# Side-chain replacements in an antibody Fv modelled against a PqqD family chaperone

The target was a PqqD family peptide modification chaperone from Alphaproteobacteria.

Target sequence: MTEFFSFVSKAEKIRCRPEEAGNHLLYNPRTDLLHIVDLRGKQIFDLCDGRAIDDVVREGCALFEGTASTVAAQQVLDFLCALKRRDLVVMR

Starting Fv, with each chain numbered sequentially: VH: QVQLQESGPGLVKPSQTLSLTCTVSGYSKSGVIDWNWIRQHPGKGLEWIGYIDFDGNTYYNPSLKSRVTISRDTSKNQFSLKLSSVTAADTAVYYCARQYYRYIYWGQGTLVTVSS VL: DVVMTQSPLSLPVTLGQPASISCRSSQSLIGYFGINSLEWFQQRPGQSPRLLIYGASDRISGVPDRFSGSGSGTDFTLKISRVEAEDVGVYYCYQRLNSAFTFGQGTKLEIK

Co-folded model of the target and the binder:
């Protein structure tokens, strides 16, 4: 993720199904791969609606009670980058 | 392009306070940014001193915590390091660094010598 | 504090030969979402440090592909497949998972 990308959205046609213990399966038909995310991961993925990346990160930090905000922000950022690598989100 | 420049005295007497300022130039986004100070003793490795985060919270290396203050002045695009009660062991090159997610921009470093 | 231990501390290498640097952390560096918060820096003589690798294995844009990172949890490795003269310098591993961020001691790479 670079300073030149400002916004993030879910990629097209990503399918999502709930699993046990709050986990979710994300299916990308373009890659034909399944990805498991936990509840926090699903919540962050749902924030990817075209809003600013900085807003996703700030809102995602609230999911990490008791964690220093800059450490939590790094966790959310790492997850967003992992989603982008898997073509599950797009950044513009 | 974001650039960082350290400024301050190159020579500080023992027991005094070392005071450095980092000036950030070029356009810098507001956001999740950590403003770091890092030092490197002569012939030795890097040591993280601390940072001030985007909410103004400070986090310090525990070995230095009692002597360190990091602050920022957003109106001047500056952040500062104060290290009190210095000794010769504090002689080092001091770097400021701006961390924006994975992108880290380092200053050139400034040598501070603590000597009588 | 998380202690980062590098090996070796001094690494003389013949030009054109591979180099390998080990970094071990006293605690797991796997973040909440399974990604290692482990970075590698290069510091050439007289220069500021430069980030090479983030997330244990991902190269920053512009870093030559002869640099590769691997490992997970507590054990990490930086490899240079063919050492070039410009690779002389000190290499540091660095963790940013815990609030007191820490560097390894550094590995001085030099041409013998």
């Amino acid at each position: 993720m670079t300073e030149f990308f400002s916004f993030v959205s879910k990629a097209e046609k990503i399918r999502c199904r709930p699993e046990e213990a709050g986990n979710h399966l994300l299916y990308n038909p373009r890659t034909d791969l399944l990805h498991i995310v936990d509840l926090r991961g699903k919540q962050i993925f749902d924030l990817c609606d075209g809003r600013a990346i900085d807003d996703v990160v700030r809102e995602g930090c609230a999911l990490f009670e008791g964690t220093a905000s800059t450490v939590a922000a790094q966790q959310v950022l790492d997850f967003l980058c992992a989603l982008k690598r898997r073509d599950l989100v797009v950044m513009r | 392009q974001v650039q960082l420049q350290e400024s301050g005295p190159g020579l500080v007497k023992p027991s005094q306070t070392l005071s450095l300022t980092c000036t950030v130039s070029g356009y810098s986004k507001s956001g999740v940014i950590d403003w770091n100070w890092i030092r490197q003793h002569p012939g030795k490795g890097l040591e993280w001193i601390g940072y001030i985060d985007f909410d103004g919270n400070t986090y310090y290396n525990p070995s230095l915590k009692s002597r360190v203050t990091i602050s920022r002045d957003t109106s001047k695009n500056q952040f500062s390091l104060k290290l009190s009660s210095v000794t010769a062991a504090d002689t080092a090159v001091y770097y400021c660094a701006r961390q924006y997610y994975r992108y880290i921009y380092w200053g050139q470093g400034t040598l501070v010598t603590v000597s009588s | 504090d998380v202690v980062m231990t590098q090996s070796p501390l001094s690494l003389p290498v013949t030009l054109g030969q591979p180099a390998s640097i080990s970094c071990r952390s006293s605690q797991s560096l796997i973040g909440y979402f399974g990604i290692n918060s482990l970075e590698w820096f290069q510091q050439r003589p007289g220069q500021s440090p430069r980030l090479l690798i983030y997330g244990a294995s991902d190269r920053i844009s512009g870093v030559p592909d002869r640099f590769s990172g691997s490992g997970s949890g507590t054990d990490f490795t930086l490899k240079i497949s063919r050492v070039e003269a410009e690779d002389v310098g000190v290499y540091y591993c660095y963790q940013r998972l815990n609030s007191a961020f820490t560097f390894g001691q550094g590995t001085k790479l030099e041409i013998k």

All structures, and all judgements of whether a replacement strengthened, weakened or maintained binding, were computed rather than measured.

## Step 1: light-chain p.Phe33Ile/p.Asp58Val

With light-chain p.Phe33Ile/p.Asp58Val, the design ranked lower than the starting Fv, which remained the current lead. Phe33 had nestled among target Arg40, Gly41, Ile44, Phe64, Gln75 and Phe79; the smaller isoleucine no longer reached Gly41. Val58 lay against target Arg85 but could not reproduce the aspartate's salt bridge. Either loss could have contributed.

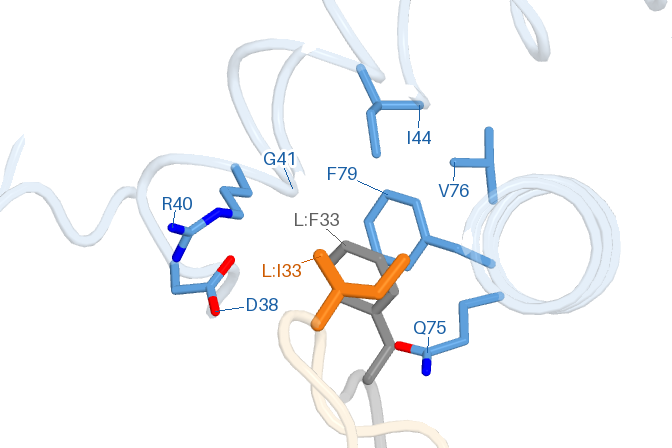
Light-chain p.Phe33Ile near target Arg40, Gly41, Ile44 and Phe79, with the old side chain in gray, the new one in orange and target residues in blue. Throughout, dashed lines are the polar contacts of just the one model drawn; a bond that most other predictions lack is treated as absent in the text.

## Step 2: heavy-chain p.Val32Tyr

Heavy-chain p.Val32Tyr was predicted to be harmless, though no improvement, and was not kept. Valine in CDR-H1 had touched target Val57, while tyrosine also covered Cys61, Ser69, Thr70 and Ala73. The wider contact may have been offset by the loss of hydrogen bonds from heavy-chain Tyr101 to target Asp54 and from heavy-chain Tyr105 to target Glu3.

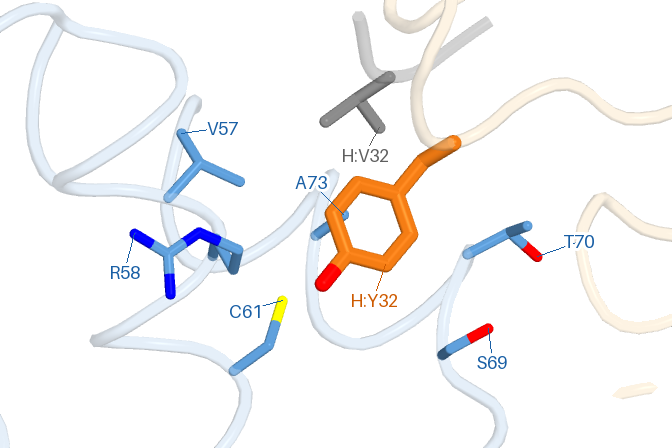
Heavy-chain p.Val32Tyr beside target Val57, Cys61, Ser69, Thr70 and Ala73.

## Step 3: heavy-chain p.Tyr103Asn/light-chain p.Arg96Gln

Computed binding held about level with heavy-chain p.Tyr103Asn/light-chain p.Arg96Gln, and the current lead stood. Tyr103 had hydrogen-bonded to the backbone of target Met1 and Thr2 and rested on Met1 and Glu3, whereas asparagine only grazed this terminus. Gln96 preserved the arginine's hydrogen bond to target Gln74, suggesting that this contact needed no positive charge.

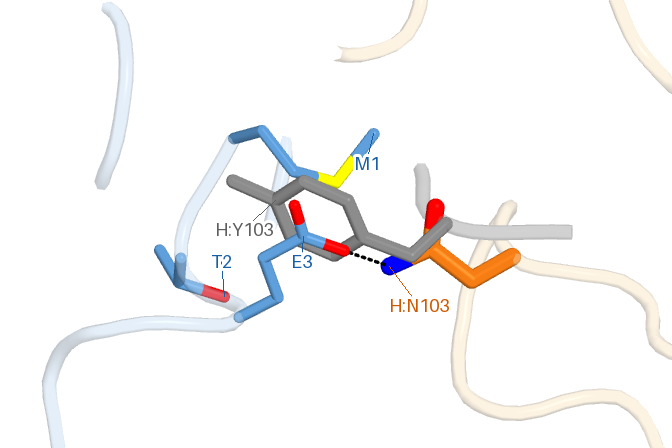
Heavy-chain p.Tyr103Asn at target Met1, Thr2 and Glu3.

## Step 4: heavy-chain p.Tyr101Trp/light-chain p.Phe33Ile

The modelled interface deteriorated sharply under heavy-chain p.Tyr101Trp/light-chain p.Phe33Ile, and the pair was discarded. Tyr101 in CDR-H3 had hydrogen-bonded to target Asp54 and lain against Val57 and Leu77. The variant could not be placed reliably, so its contacts were unknown. Tryptophan's bulk and missing hydroxyl may have compounded the loss of the Phe33 ring.

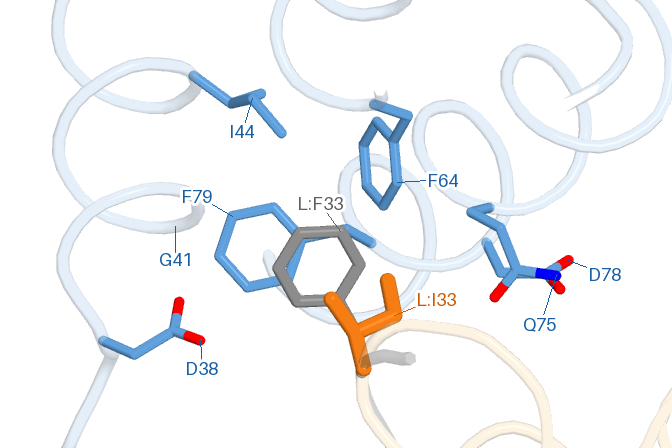
Light-chain p.Phe33Ile, with the variant superimposed on the earlier design's pose, near target Gly41, Ile44, Phe64 and Phe79.

## Step 5: light-chain p.Arg96Asn

Light-chain p.Arg96Asn was expected to reduce affinity and was dropped. The arginine in CDR-L3 had hydrogen-bonded to target Gln74, but the shorter asparagine made no consistent contact. A new hydrogen bond from light-chain Ser37 to target Gln75 apparently did not compensate, and heavy-chain Val32 also left target Val57.

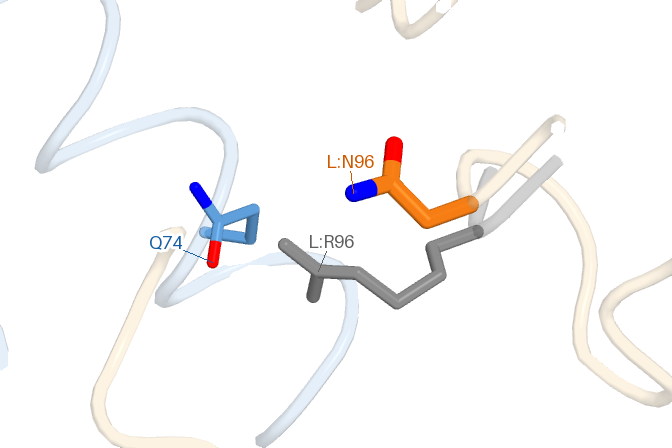
Light-chain p.Arg96Asn near target Gln74.

## Step 6: heavy-chain p.Tyr103Asn

On its own, heavy-chain p.Tyr103Asn ranked about level with the current lead and was not adopted. Asparagine gave up the tyrosine's hold on target Met1, Thr2 and Glu3, and the salt bridge from light-chain Asp58 to target Arg85 disappeared. Heavy-chain Asp53, Phe54 and Tyr101 gained packing elsewhere. Together with step 3, this suggested that the contacts of Tyr103 were dispensable.

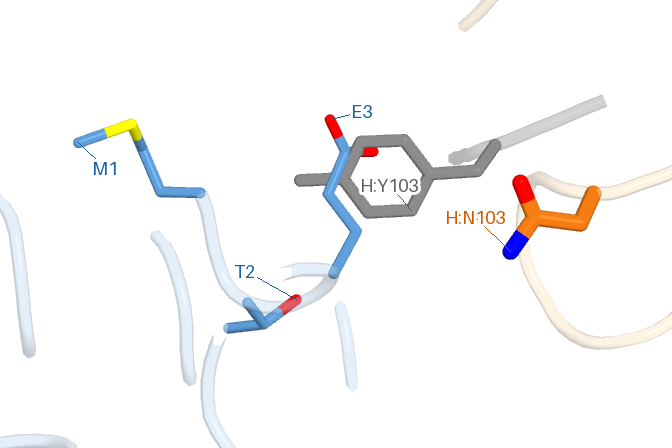
Heavy-chain p.Tyr103Asn alongside target Met1, Thr2 and Glu3.

## Step 7: light-chain p.Tyr32Met

Computed binding went down with light-chain p.Tyr32Met, so the tyrosine stayed. In CDR-L1 it had hydrogen-bonded to target Asp38 and packed against Asp38, Arg40 and Phe64. Methionine kept Phe64 and a backbone hydrogen bond to target Gln75, and added packing with Ala72 and Gln75. Lacking a ring and a hydroxyl, however, it abandoned Asp38 and Arg40, which probably explained the decline.

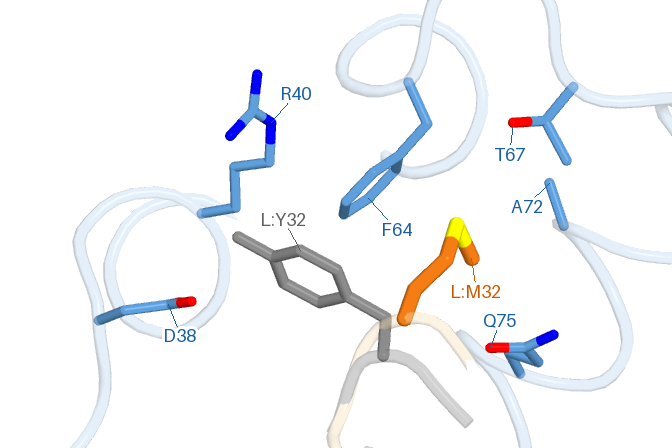
Light-chain p.Tyr32Met among target Asp38, Arg40, Phe64, Ala72 and Gln75.

## Step 8: heavy-chain p.Ser30Pro/p.Tyr105Asp

Heavy-chain p.Ser30Pro/p.Tyr105Asp was predicted to be harmful and was not kept. Serine and proline alike only brushed target Asp54. Tyr105 had packed against and hydrogen-bonded to target Glu3, contacts that aspartate lost, and light-chain Tyr32 parted from target Asp38. Repulsion from Glu3 or a proline-constrained loop were both possible causes.

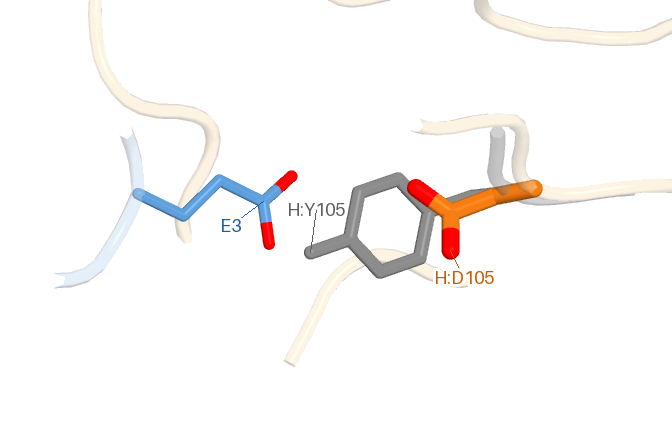
Heavy-chain p.Tyr105Asp near target Glu3.

## Step 9: light-chain p.Tyr32Asn

The design carrying light-chain p.Tyr32Asn ranked lower and was set aside. Asparagine retained contact with target Phe64 and the backbone bond to Gln75, and added a side-chain hydrogen bond to Gln75. Like methionine, it lost Asp38 and Arg40. The shared loss suggested that the tyrosine's reach and hydroxyl mattered more than polarity or hydrophobicity alone.

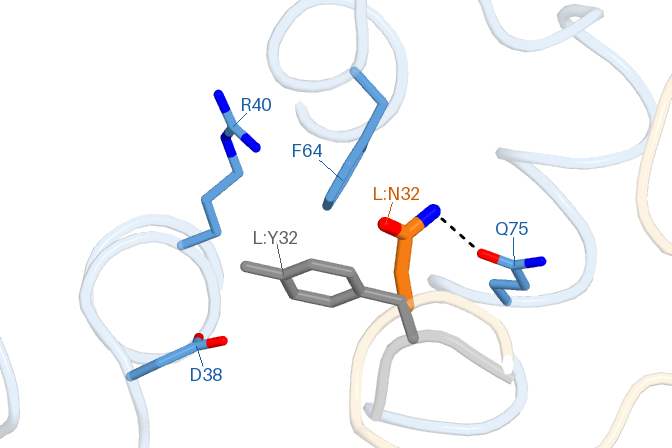
Light-chain p.Tyr32Asn with target Asp38, Arg40, Phe64 and Gln75.

## Step 10: heavy-chain p.Asp34Asn/light-chain p.Ile35Met

With heavy-chain p.Asp34Asn/light-chain p.Ile35Met, the modelled interface deteriorated, leaving the current lead in place. Asn34 kept the aspartate's hydrogen bond to target Thr70 but not its packing there. Met35 touched target Asp78, as isoleucine had, and extended to Ala82. These small shifts did not clearly explain the result.

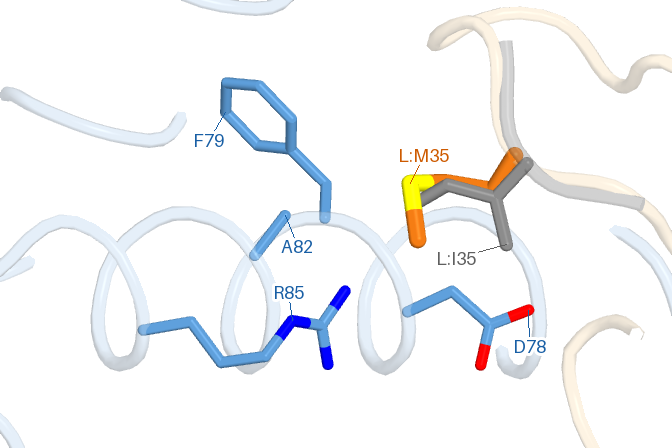
Light-chain p.Ile35Met beside target Asp78, Phe79, Ala82 and Arg85.

## Step 11: heavy-chain p.Tyr101Ile

Heavy-chain p.Tyr101Ile lowered computed binding and was rejected. Isoleucine maintained the hydrophobic contacts with target Val57 and Leu77 but could not form the tyrosine's hydrogen bond to Asp54. That bond had also lapsed in step 2 without a net penalty, so the shape of the ring may have mattered as well as its hydroxyl.

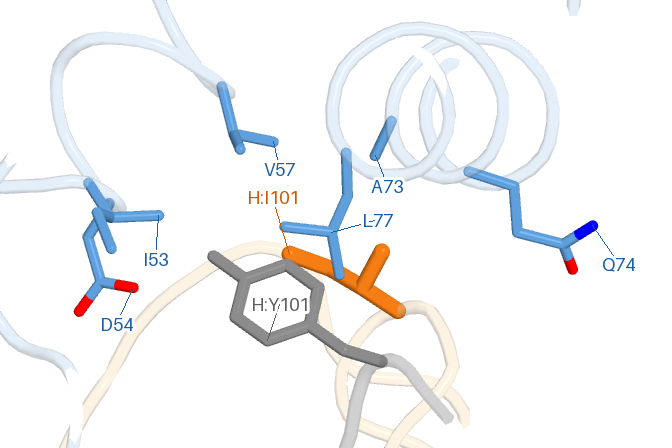
Heavy-chain p.Tyr101Ile near target Asp54, Val57 and Leu77.

## Step 12: heavy-chain p.Asp34Glu/light-chain p.Arg96Ala

Heavy-chain p.Asp34Glu/light-chain p.Arg96Ala was expected to reduce affinity and was not carried forward. Glu34 reproduced the aspartate's hydrogen bond and packing with target Thr70. Ala96 lost the bond to target Gln74, and heavy-chain Val32 moved off target Val57. The pattern resembled step 5, although a cost from the longer glutamate could not be excluded.

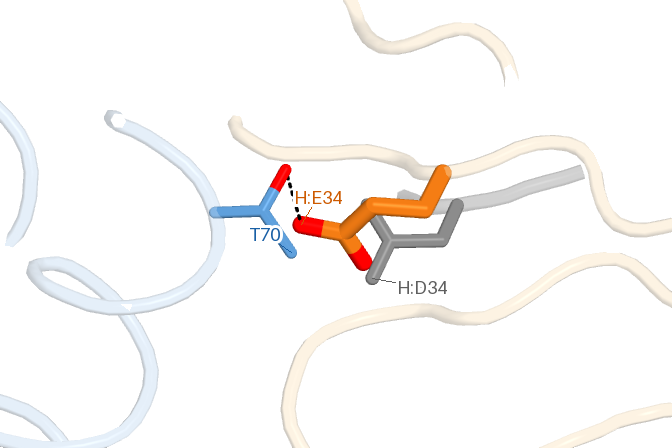
Heavy-chain p.Asp34Glu at target Thr70.

## Step 13: heavy-chain p.Ser30Asn/p.Val32Leu

Heavy-chain p.Ser30Asn/p.Val32Leu was predicted to be helpful, and the variant became the current lead. Asn30, like serine, scarcely met target Asp54. Leu32 kept the valine's contact with target Val57 and also reached Asp54, while heavy-chain Asp55 gained a salt bridge to target Arg58. The bonds from heavy-chain Tyr105 to target Glu3 and light-chain Asp58 to target Arg85 were lost. A better fit of CDR-H1 against this helix was plausible, but neither replacement was tested alone.

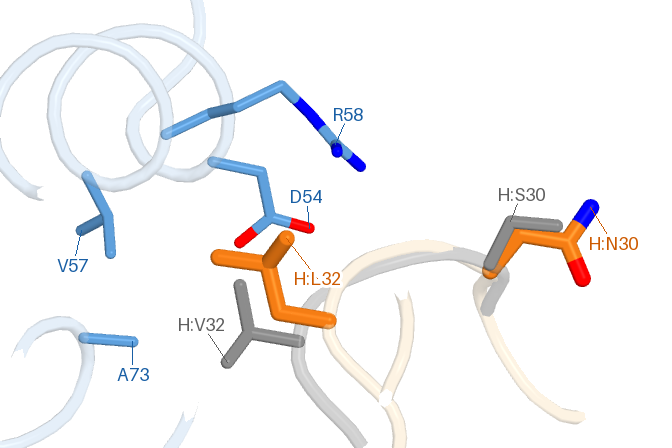
Heavy-chain p.Ser30Asn/p.Val32Leu near target Asp54, Val57, Arg58 and Ala73.

## Step 14: light-chain p.Arg96Ser

Computed binding went up with light-chain p.Arg96Ser, which joined the current lead. By this point Arg96 only skimmed target Thr70, Val71 and Gln74, and serine likewise made little contact. Heavy-chain Tyr101 gained packing and a backbone hydrogen bond with target Gln74, and the heavy-chain Gly31 backbone bonded to target Asp54, while heavy-chain Tyr100 lost target Phe4 and Asp54.

Removing a bulky, now idle arginine may have let the loops settle. In steps 5 and 12, by contrast, shortening this residue had sacrificed a hydrogen bond.

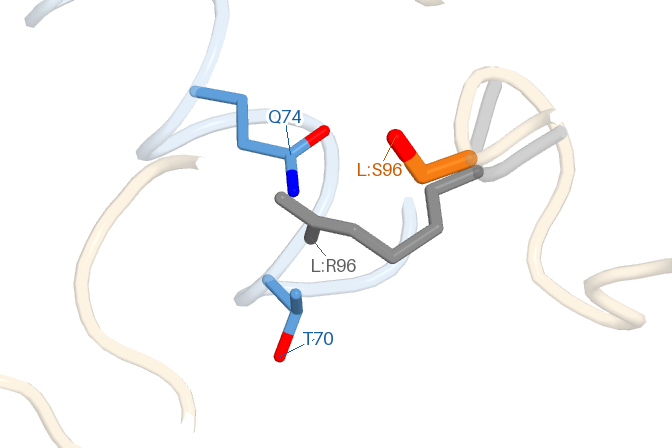
Light-chain p.Arg96Ser near target Thr70 and Gln74.

## Step 15: heavy-chain p.Gly31Ser/p.Asp34Val

The modelled interface improved with heavy-chain p.Gly31Ser/p.Asp34Val, and both replacements entered the current lead. Ser31 kept the glycine's backbone bond to target Asp54 and added another through its hydroxyl. Val34 gave up the aspartate's hydrogen bond to target Thr70 but still packed there. Heavy-chain Gln99 and Tyr100 gained hydrogen bonds to target Gln74 and Asp54, respectively, while heavy-chain Tyr101 lost its backbone bond to Gln74. The added hydroxyl, the removal of a charge beside Thr70, or both may have helped.

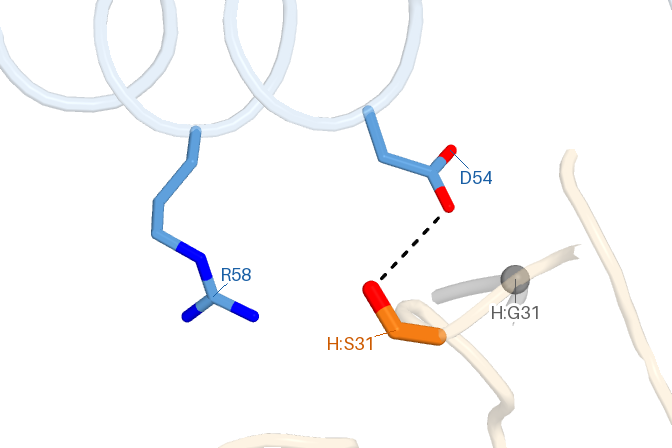
Heavy-chain p.Gly31Ser beside target Asp54 and Arg58.

## Step 16: heavy-chain p.Asp53Val/p.Arg102Glu

Heavy-chain p.Asp53Val/p.Arg102Glu ranked far lower and was discarded. Asp53 had made only marginal contact with target Ser69 and Thr70, whereas Arg102 had lain against target Gln74 and formed a salt bridge with Asp78. No dependable binding geometry emerged for the variant. Placing glutamate opposite Asp78 was a likely cause, though its effect was not separated from that of Val53.

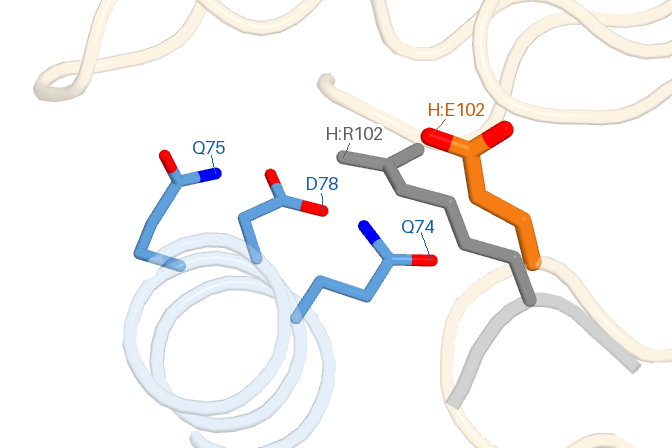
Heavy-chain p.Arg102Glu, with the variant superimposed on the earlier design's pose, near target Gln74, Gln75 and Asp78.

## Step 17: heavy-chain p.Tyr101Lys/p.Tyr103Phe

Heavy-chain p.Tyr101Lys/p.Tyr103Phe was predicted to be very harmful, and the current lead was retained. Tyr101 had come to span target Gln74, Leu77, Asp78 and Cys81, with a hydrogen bond to Asp78. Lysine kept only Leu77 and bonded instead to the backbone of target Thr2. Phe103 stayed against target Glu3 but lost the tyrosine's bond to the Met1 backbone. Hydrogen bonds from heavy-chain Gln99 and light-chain Ser96 to target Gln74 also vanished. Because the starting Fv had tolerated the loss of Tyr103, Lys101 was the likelier cause, but it was not isolated.

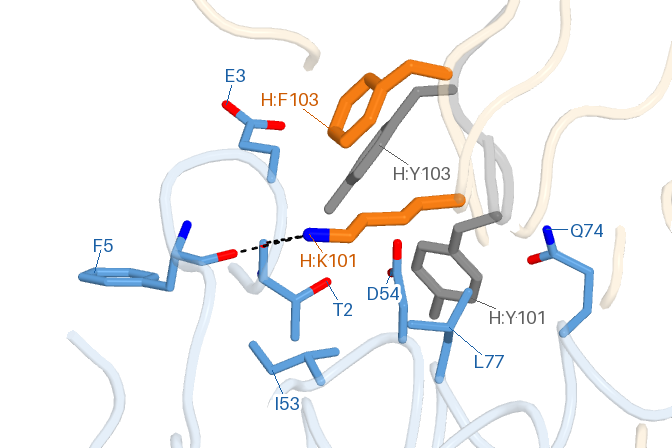
Heavy-chain p.Tyr101Lys/p.Tyr103Phe near target Thr2, Glu3, Gln74 and Leu77.

## The resulting design

The best design, from step 15, carried heavy-chain p.Ser30Asn/p.Gly31Ser/p.Val32Leu/p.Asp34Val and light-chain p.Arg96Ser. It ranked far higher than the starting Fv, and its interface was predicted with confidence.

Final sequence: VH: QVQLQESGPGLVKPSQTLSLTCTVSGYSKNSLIVWNWIRQHPGKGLEWIGYIDFDGNTYYNPSLKSRVTISRDTSKNQFSLKLSSVTAADTAVYYCARQYYRYIYWGQGTLVTVSS VL: DVVMTQSPLSLPVTLGQPASISCRSSQSLIGYFGINSLEWFQQRPGQSPRLLIYGASDRISGVPDRFSGSGSGTDFTLKISRVEAEDVGVYYCYQSLNSAFTFGQGTKLEIK

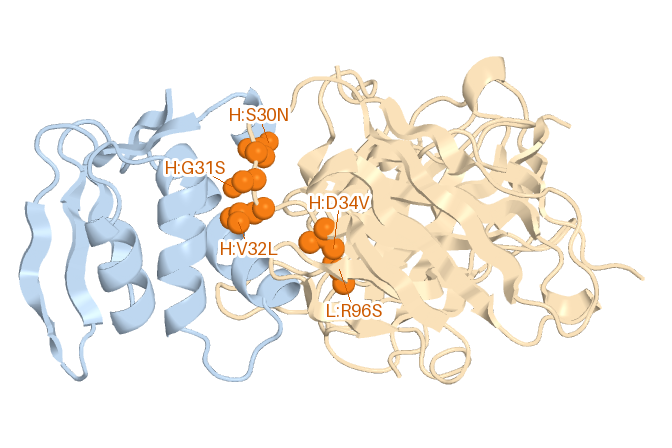
The whole final complex, with the target in pale blue, the Fv in pale orange and the side chains that differ from the start as orange spheres.

## What the predictions favored on this target

The modelled interface centred on the target helix running from Ser69 to Arg85. The predictions favored tyrosine at heavy-chain 101, covering target Gln74, Leu77, Asp78 and Cys81, and arginine at heavy-chain 102, paired with Asp78. In the light chain, they favored Tyr32, reaching target Asp38 and Arg40, and Phe33, set against the largely hydrophobic patch of target Gly41, Ile44, Phe64 and Phe79. Support for Arg102 and Phe33 came only from paired replacements.

The gains came with modest side chains around this core. In the heavy chain, these were a hydroxyl at 31 for target Asp54, leucine at 32 against target Asp54, Val57 and Arg58, and valine at 34 against target Thr70, each introduced as part of a pair. Serine was favored at light-chain 96 once the arginine had lost its bond to target Gln74. The contacts of heavy-chain Tyr103 with the target's N-terminus appeared to matter little.

The predictions argued against replacing heavy-chain Tyr101 or light-chain Tyr32 and, less directly, against shrinking light-chain Phe33 or placing acidic side chains opposite target Asp78 or Glu3. Broader contact alone, as with tyrosine at heavy-chain 32, was not enough to raise computed binding.